Substitutions in a minibinder against the repressor YtrA

The target was the HTH-type transcriptional repressor YtrA from Pirellulaceae: MFFSIDPSGDVAIYEQIVRQVKLAVADGVLVGGQMVPSVRQLASDLAINPNTIARAYTELQSDLVLEPLRGRGMIVRRDAITRCTKARNSLVADAVRRAMADALSGGMTADDLRTIFELELAKQSGSSAPVASENGSDSASGGQSPSPDDSASGSSG

The starting design was a minibinder of 67 residues: PPPRRGMTDEQWEAELERIAREAGDDLEAQAEAIDEIFEVYPEMKEQGASEELLSAFFRAMRPFINQ

Backbone model:
Amino acid sequence: MFFSIDPSGDVAIYEQIVRQVKLAVADGVLVGGQMVPSVRQLASDLAINPNTIARAYTELQSDLVLEPLRGRGMIVRRDAITRCTKARNSLVADAVRRAMADALSGGMTADDLRTIFELELAKQSGSSAPVASENGSDSASGGQSPSPDDSASGSSG
Amino acid sequence: PPPRRGMTDEQWEAELERIAREAGDDLEAQAEAIDEIFEVYPEMKEQGASEELLSAFFRAMRPFINQ
């Protein structure tokens, strides 16, 4: 795992480290039980004050993402992925909120914004727009459950 | 070593403060002290005083992380 640190950015260096660890766990780049570098090693590798690393690691431990391993330093907790997924979703939600605020203050209507989001979701999911994109007949209803009482499910080949 | 079970949270805090004080102002010594504080934490946790352990641990880290 490589850290990408911007010392001149708006985000404090220790927060950049905390964020990048949580994102790596959420994305499966770091897995439960995996070791992270010692404070000394990471401070040397990044040319960063070790106190900045200590602050990041202390926060990650307090957030139950990392835990110390006897005689080895810090490891990723096996249950960290749930917390890190929530953290990633919160960061993404904040970015979306800021983009929506900018769009609305720039004069975009809510309907225009919905249209843009639906088109981008279709594009990013790797499929063409939903087949029903030509008209908005989507009620909020999910799928009708098609599994009635007929439980002769069996092993039909 | 069996005596680890006899330490109170106050004794752990004093040990953590000793490690931090021995580092002084040298950054390399501080990095070593910080790593040592992290390595002591699992022994503190195995004694079962998790919230008080966390408080003592964060108190020992405070001089390093408030720069």
């Amino acid at each position: 795992m490589f850290f990408s640190i911007d010392p001149s950015g708006d985000v404090a260096i220790y927060e950049q480290i905390v964020r990048q660890v949580k994102l790596a766990v959420a994305d499966g780049v770091l897995v439960g039980g995996q070791m992270v570098p010692s404070v000394r090693q990471l401070a040397s590798d990044l040319a960063i004050n070790p106190n900045t690393i200590a602050r990041a690691y202390t926060e990650l431990q307090s957030d139950l993402v990392l835990e110390p391993l006897r005689g080895r330093g810090m490891i990723v907790r096996r249950d960290a992925i749930t917390r890190c997924t929530k953290a990633r979703n919160s960061l993404v939600a904040d970015a979306v909120r800021r983009a929506m605020a900018d769009a609305l203050s720039g004069g975009m209507t809510a309907d225009d914004l919905r249209t843009i989001f639906e088109l981008e979701l279709a594009k990013q999911s790797g499929s063409s727009a939903p087949v029903a994109s030509e008209n908005g007949s989507d009620s909020a209803s999910g799928g009708q459950s098609p599994s009635p009482d007929d439980s002769a499910s069996g092993s039909s080949g | 070593p069996p005596p680890r079970r006899g330490m109170t949270d106050e004794q752990w805090e004093a040990e953590l403060e000793r490690i931090a004080r021995e580092a002084g102002d040298d950054l390399e010594a501080q990095a070593e002290a910080i790593d040592e504080i992290f390595e002591v934490y699992p022994e503190m946790k195995e004694q079962g005083a998790s919230e008080e352990l966390l408080s003592a641990f964060f108190r020992a880290m405070r001089p390093f992380i408030n720069q």

None of these binders was made or assayed; their structures and the effects on binding are all predictions.

The first mutant had tyrosine in place of Phe58, which lay against the target's Thr58 from helix 3 of the binder. It ranked higher than the starting design and became the best design so far. The ring kept its contact and gained a hydrogen bond to the target's Ser62, so the added hydroxyl probably helped by reaching a polar partner without sacrificing packing.

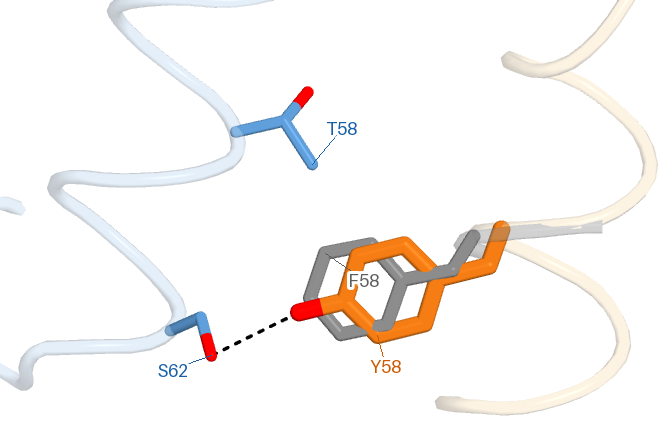
Tyrosine (orange) is shown in place of Phe58 (gray), with the target's Thr58 and Ser62 in blue. In every panel, a dashed line is a polar contact in that particular model; the text follows the consensus of the predictions, so the two can differ.

Next came phenylalanine in place of Tyr41 and tyrosine in place of Phe64. Tyr41, in helix 2, had touched the target's Gln61 and Pro68; Phe64, in helix 3, had rested on the target's Asn51 and hydrogen-bonded to it through the backbone. The pair ranked lower than the best design so far and was dropped. No reliable binding arrangement emerged, leaving it unclear whether removing one hydroxyl or adding the other was responsible.

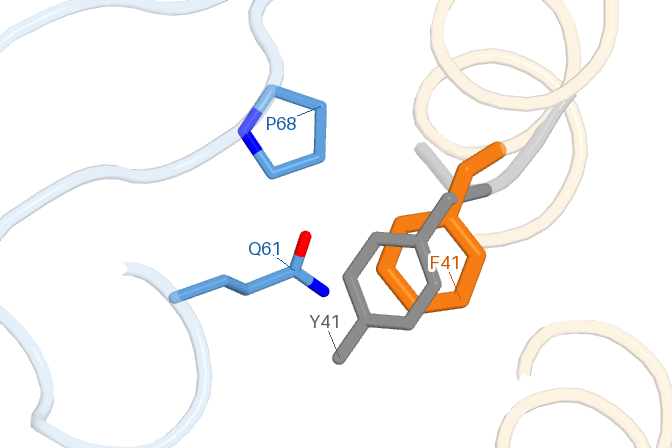
Phenylalanine in place of Tyr41 appears beside the target's Gln61 and Pro68.

Three substitutions in helix 2 followed: isoleucine in place of Ala31, arginine in place of Asp35 and valine in place of Phe38. On the target, Ala31 had touched Arg40 and Pro50, Asp35 had hydrogen-bonded to the backbone of Val39 and Arg40, and Phe38 had met Val39, Tyr57, Thr58 and Met74. This mutant ranked far worse and was discarded. It could not be placed with confidence. Arginine cannot accept backbone hydrogen bonds as aspartate does, though either change in hydrophobic bulk may also have hurt.

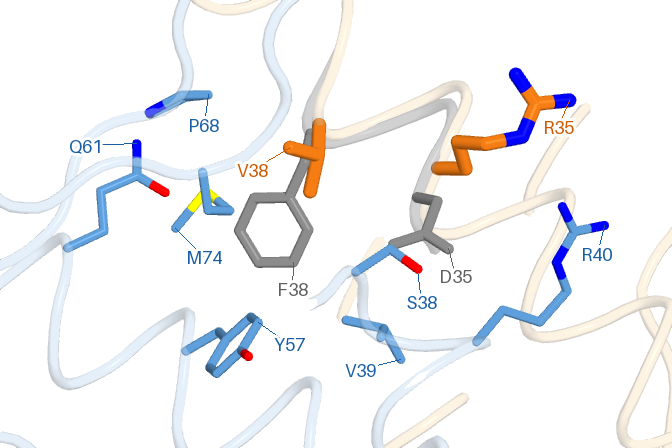
Valine in place of Phe38 and arginine in place of Asp35 are overlaid on the earlier pose near the target's Val39, Arg40 and Tyr57.

Glutamate was then tried in place of Ile34, a helix 2 residue nestled against the target's Val39, Pro50 and Ala54. The substitution was predicted to be severely damaging and was not kept. There was no dependable model of the complex, but burying a charge among nonpolar side chains was the likely cost.

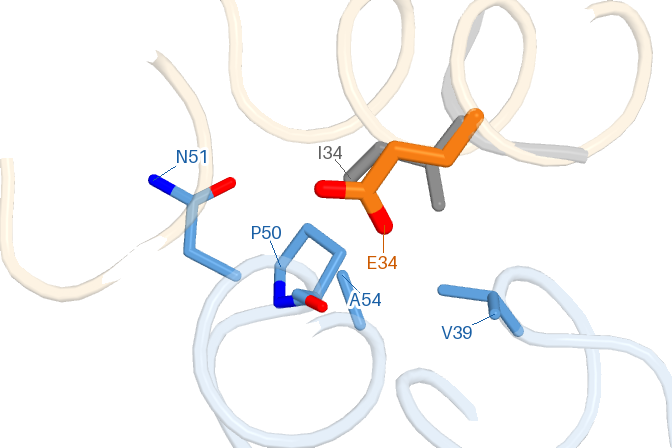
Glutamate in place of Ile34 is superimposed on the earlier pose among the target's Val39, Pro50 and Ala54.

Another helix 2 mutant combined leucine in place of Phe38, lysine in place of Glu39 and glutamate in place of Pro42. Phe38 had occupied the patch around the target's Tyr57 and Met74, Glu39 had grazed its Gly71, and Pro42 had lain along its loop at Pro68, Leu69 and Arg70. Ranking far lower, the mutant was set aside. Its position on the target was uncertain, and loss of the aromatic ring was only one possible cause.

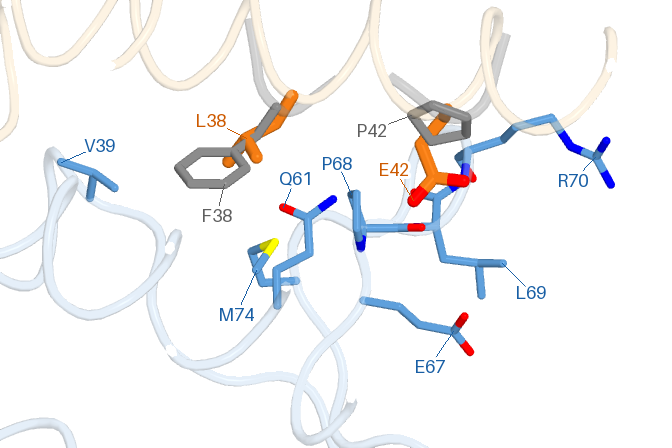
Leucine in place of Phe38 and glutamate in place of Pro42 are laid onto the earlier pose by the target's Pro68, Arg70 and Met74.

Aspartate in place of Glu32 was paired with histidine in place of Asp35. In helix 2, Glu32 had formed a salt bridge with the target's Arg40, while Asp35 had held the target backbone at Val39 and Arg40. The prediction was strongly unfavorable, and neither was retained. No convincing complex was obtained. Backbone NH groups at the start of a helix suit a small carboxylate, which histidine would probably imitate poorly.

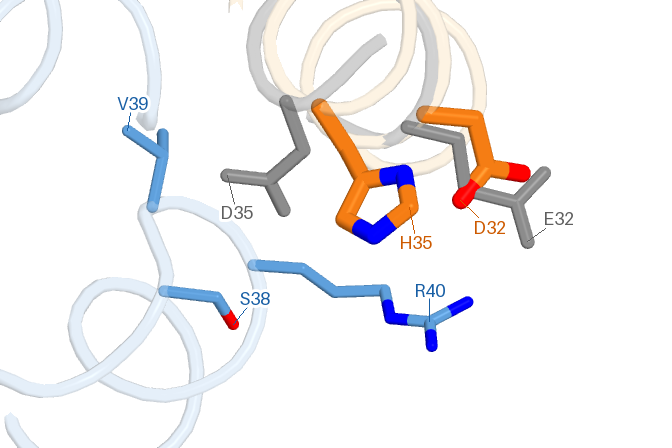
Histidine in place of Asp35 and aspartate in place of Glu32 are drawn on the earlier pose with the target's Ser38, Val39 and Arg40.

The next mutant carried aspartate in place of Leu27, which had touched the target's Pro50, and alanine in place of Pro42, which had met the target's Pro68, Leu69 and Arg70. It ranked far higher, and both substitutions joined Tyr58 in the best design so far. The new residues kept the same partners and the binder's Phe64 lost its packing against the target's Asn51, so contacts did not explain the gain. Helix 2 may have become more stable, since aspartate suits a helix's beginning and alanine fits within one better than proline.

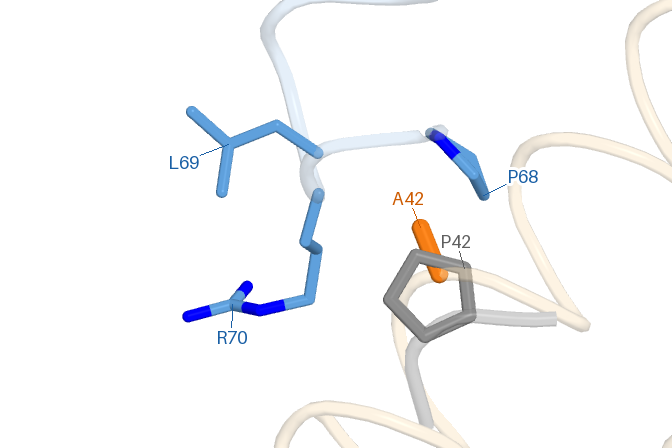
Alanine in place of Pro42 is shown with the target's Pro68, Leu69 and Arg70.

Aspartate in place of Glu28 came with valine in place of Ile65. Glu28, in helix 2, had only brushed the target's Arg40; Ile65, in helix 3, had covered its Ala54, Arg55 and Thr58. The pair was predicted to be tolerated, ranking about the same, and was not adopted. Asp28 made a salt bridge with the target's Arg40, while the shorter Val65 no longer reached its Thr58. These effects may have been small or may have cancelled.

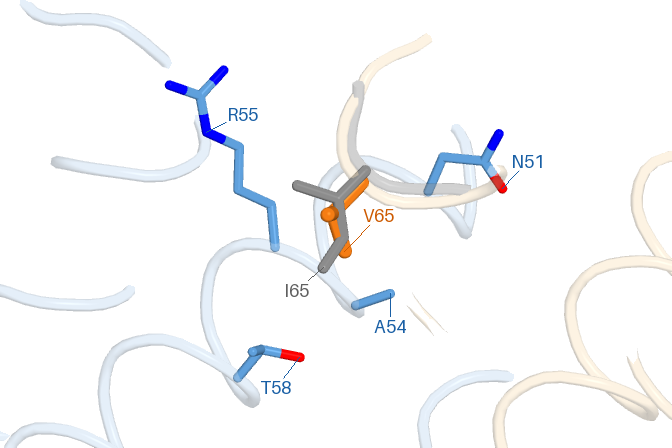
Valine in place of Ile65 appears with the target's Ala54, Arg55 and Thr58.

Leucine in place of Ile34 was combined with arginine in place of Met61. Ile34 had sat against the target's Val39, Pro50 and Ala54, whereas Met61, in helix 3, had scarcely reached its Thr58. The mutant ranked far worse and was rejected. Leu34 kept those partners and added the target's Asn51, but Arg61 found no lasting contact. The binder's Tyr41 and Phe57 lost the target's Gln61, and Phe64 lost its backbone hydrogen bond, suggesting that the altered shape or the new charge had disturbed the wider fit.

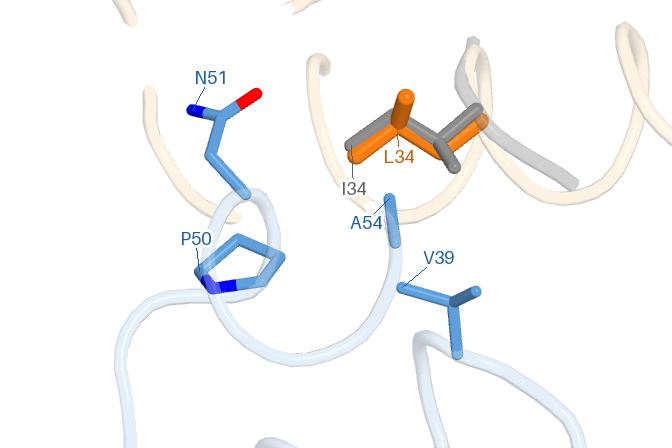
Leucine in place of Ile34 is seen among the target's Val39, Pro50, Asn51 and Ala54.

Aspartate in place of Glu28, at the fringe of the target's Arg40, was then tried alone. The ranking hardly moved, and glutamate stayed. The salt bridge formed again, perhaps adding little because the binder's Glu32 already paired with that arginine. By inference, the earlier valine at position 65 had also been roughly neutral.

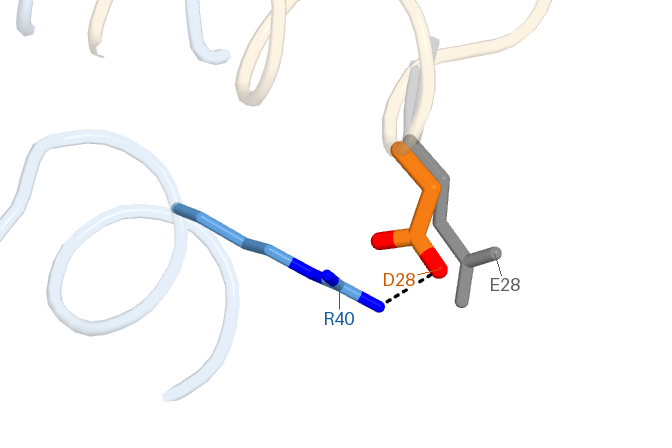
Aspartate in place of Glu28 is shown beside the target's Arg40.

A further mutant put methionine in place of Phe38, aspartate in place of Glu43 and tryptophan in place of Glu46, all in helix 2. Phe38 had contacted the target's Tyr57 and Met74, and both glutamates had lain against its Arg70, Glu46 with a salt bridge. The combination was predicted to be highly damaging and was abandoned. Met38 reached the target's Val39, Tyr57 and Met74, Asp43 took over the salt bridge, and Trp46 still touched the arginine. Although helix 3 gained contacts, the binder's Glu39 lost its hold on the target's Arg70 and Gly71. That loss, or trading a rigid ring for a flexible chain, may have outweighed the gains.

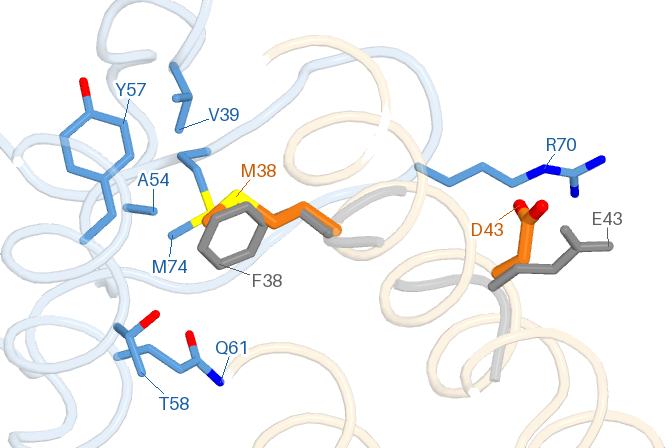
Methionine in place of Phe38 and aspartate in place of Glu43 appear with the target's Val39, Tyr57, Arg70 and Met74.

Serine in place of Ala31, phenylalanine in place of Leu54 and tyrosine in place of Phe64 were introduced together. On the target, Ala31 had met Arg40 and Pro50, Leu54 had skimmed Gln61 from helix 3, and the Phe64 backbone had bonded to Asn51. This set ranked far lower and went no further. Ser31 lost the proline contact, Phe54 had no stable partner, and Tyr64 touched the asparagine without the hydrogen bond. Both mutants containing Tyr64 had now fared poorly, although neither isolated it.

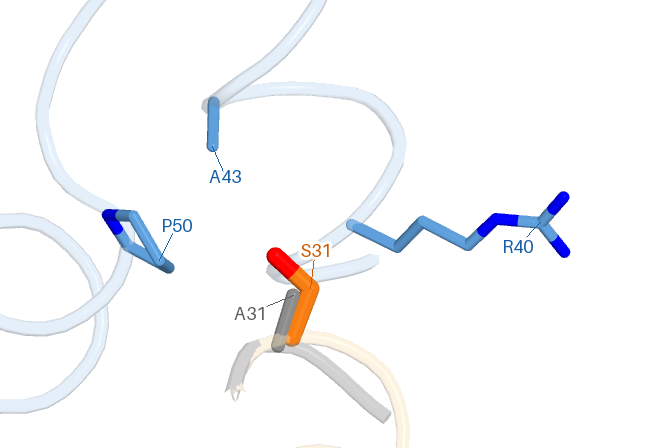
Serine in place of Ala31 is drawn with the target's Arg40, Ala43 and Pro50.

Serine in place of Asp25 changed a binder loop residue that had no persistent contact with the target. It ranked level with the best design so far and was not carried forward. Serine found no partner either, which probably explains the indifference.

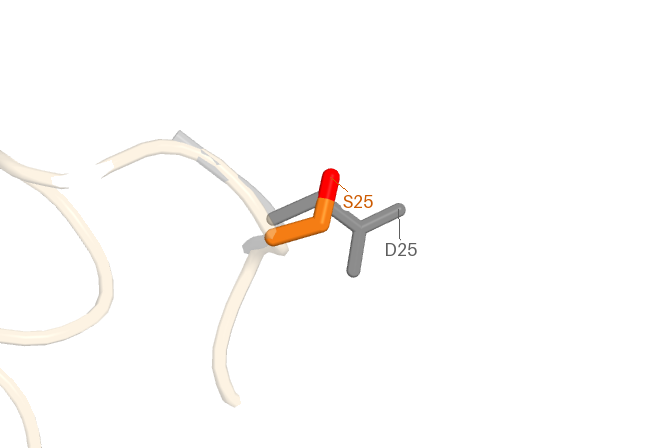
Serine in place of Asp25 is shown with no target residue near enough to draw.

Leucine in place of Glu39 was accompanied by methionine in place of Phe64. Glu39 had leaned on the target's Arg70 and hydrogen-bonded to the backbone of its Gly71, while Phe64 had made its backbone bond to the target's Asn51. A far worse ranking ruled the pair out. Met64 preserved its bond, but Leu39 only grazed the target loop. Leucine's side chain cannot form hydrogen bonds, making it the likelier cause, though methionine may have contributed.

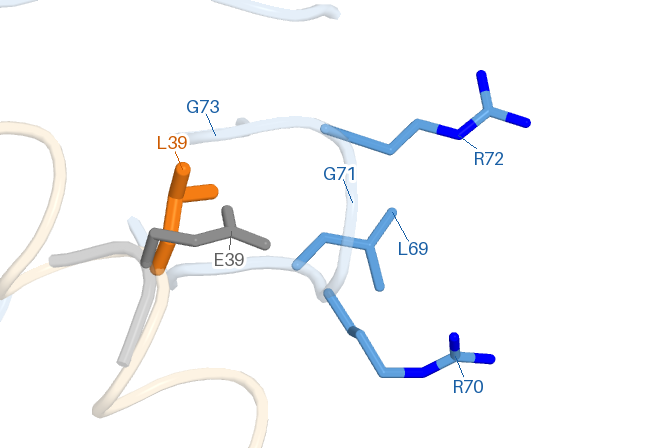
Leucine in place of Glu39 appears alongside the target's Leu69 through Gly73.

Tyrosine in place of Met61 altered the helix 3 residue that lightly touched the target's Thr58. It ranked far lower, so methionine remained. Tyr61 met the target's Ala54, and the binder's Phe64 regained its packing against the target's Asn51. These added contacts did not account for the result; possibly the rigid ring fitted poorly where methionine could bend.

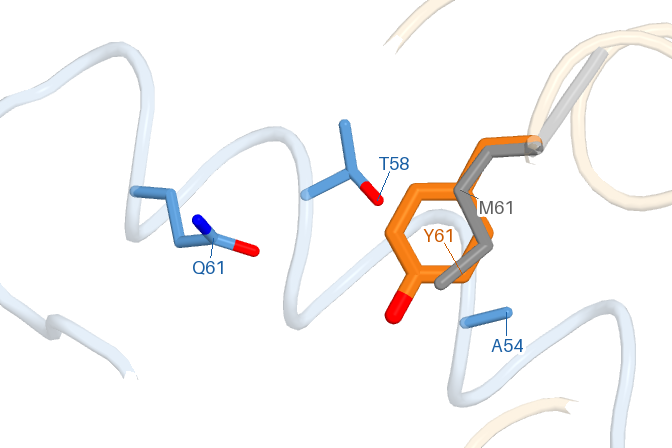
Tyrosine in place of Met61 is shown near the target's Ala54, Thr58 and Gln61.

Arginine was put in place of Gln30, a helix 2 residue in marginal contact with the target's Pro50 and Asn51. It was predicted to be tolerated, with no clear gain, and was left out. Arg30 hydrogen-bonded to that asparagine and the binder's Phe64 settled against it, but the binder's Glu32 lost its salt bridge to the target's Arg40, plausibly an even trade.

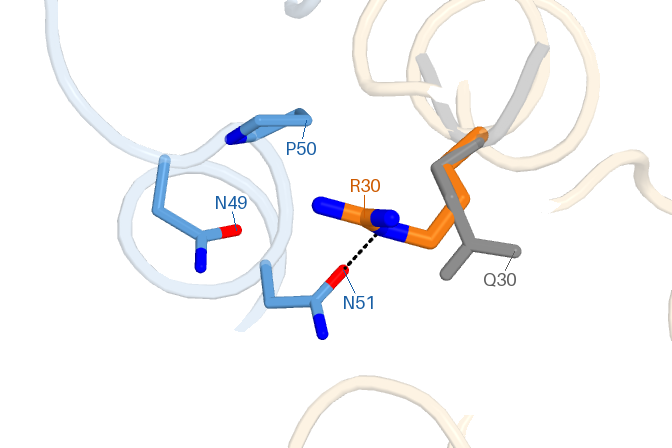
Arginine in place of Gln30 is seen with the target's Asn49, Pro50 and Asn51.

Another mutant brought together aspartate in place of Glu32, glutamine in place of Phe57 and tyrosine in place of Ile65. On the target, Glu32 had paired with Arg40, Phe57 had rested on Gln61, and Ile65 had covered Ala54, Arg55 and Thr58. The combination was predicted to be advantageous and became the best design so far. Asp32 kept the salt bridge, Gln57 hydrogen-bonded to the target's Gln61, and Tyr65 lay over its Ala54 and Arg55. The binder's Tyr58 and Met61 gained packing, while its Tyr41 lost the target's Gln61. Matching one polar amide with another may have helped, but no substitution was isolated. The result also suggested that His35 had been the main problem in the earlier mutant containing Asp32.

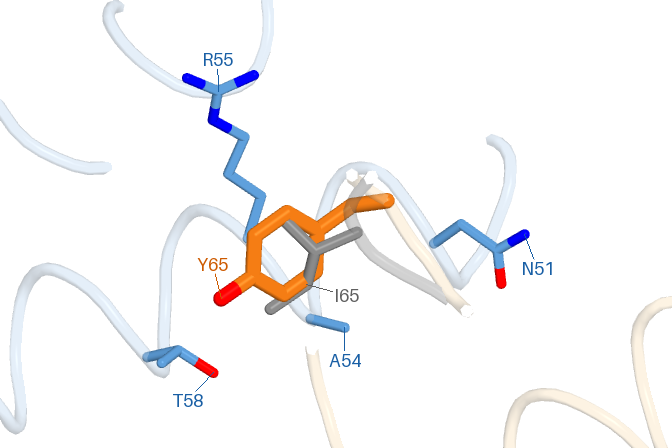
Tyrosine in place of Ile65 appears with the target's Asn51, Ala54, Arg55 and Thr58.

That mutant was the best design overall and ranked far higher than the start, carrying Asp27, Asp32, Ala42, Gln57, Tyr58 and Tyr65: PPPRRGMTDEQWEAELERIAREAGDDDEAQADAIDEIFEVYAEMKEQGASEELLSAQYRAMRPFYNQ

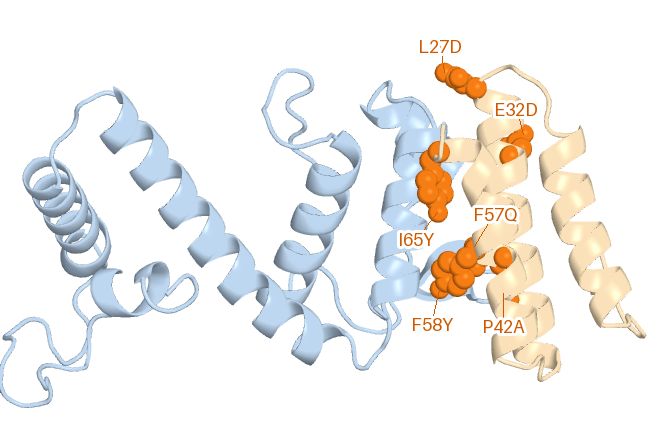
The whole final complex shows the target in pale blue and the binder in pale orange, with side chains that differ from the start as orange spheres.

Against this target, the predictions favored a hydrophobic center on binder helix 2: a small Ala31, a branched Ile34 and an aromatic Phe38, together covering the target's Val39, Pro50, Ala54, Tyr57 and Met74. Around it they favored acidic binder residues, with Asp35 and Glu39 bonding to the target backbone, and position 32 and Glu46 pairing with the target's Arg40 and Arg70, respectively. Asp27 and Ala42 gave the largest predicted gain, as a pair. On helix 3, the preferred design had tyrosine at 58 near the target's Ser62, glutamine at 57, methionine at 61, tyrosine at 65 and a backbone bond from Phe64 to the target's Asn51.

The predictions argued against a charge at binder position 34, a bulky ring at 61 and, on the evidence of combined substitutions only, replacing Ala31, Asp35, Phe38, Glu39 or Phe64. Extra polar contacts from positions 28 and 30 brought no predicted benefit, so preserving the central packing and backbone hydrogen bonds appeared to matter more than adding contacts at that edge.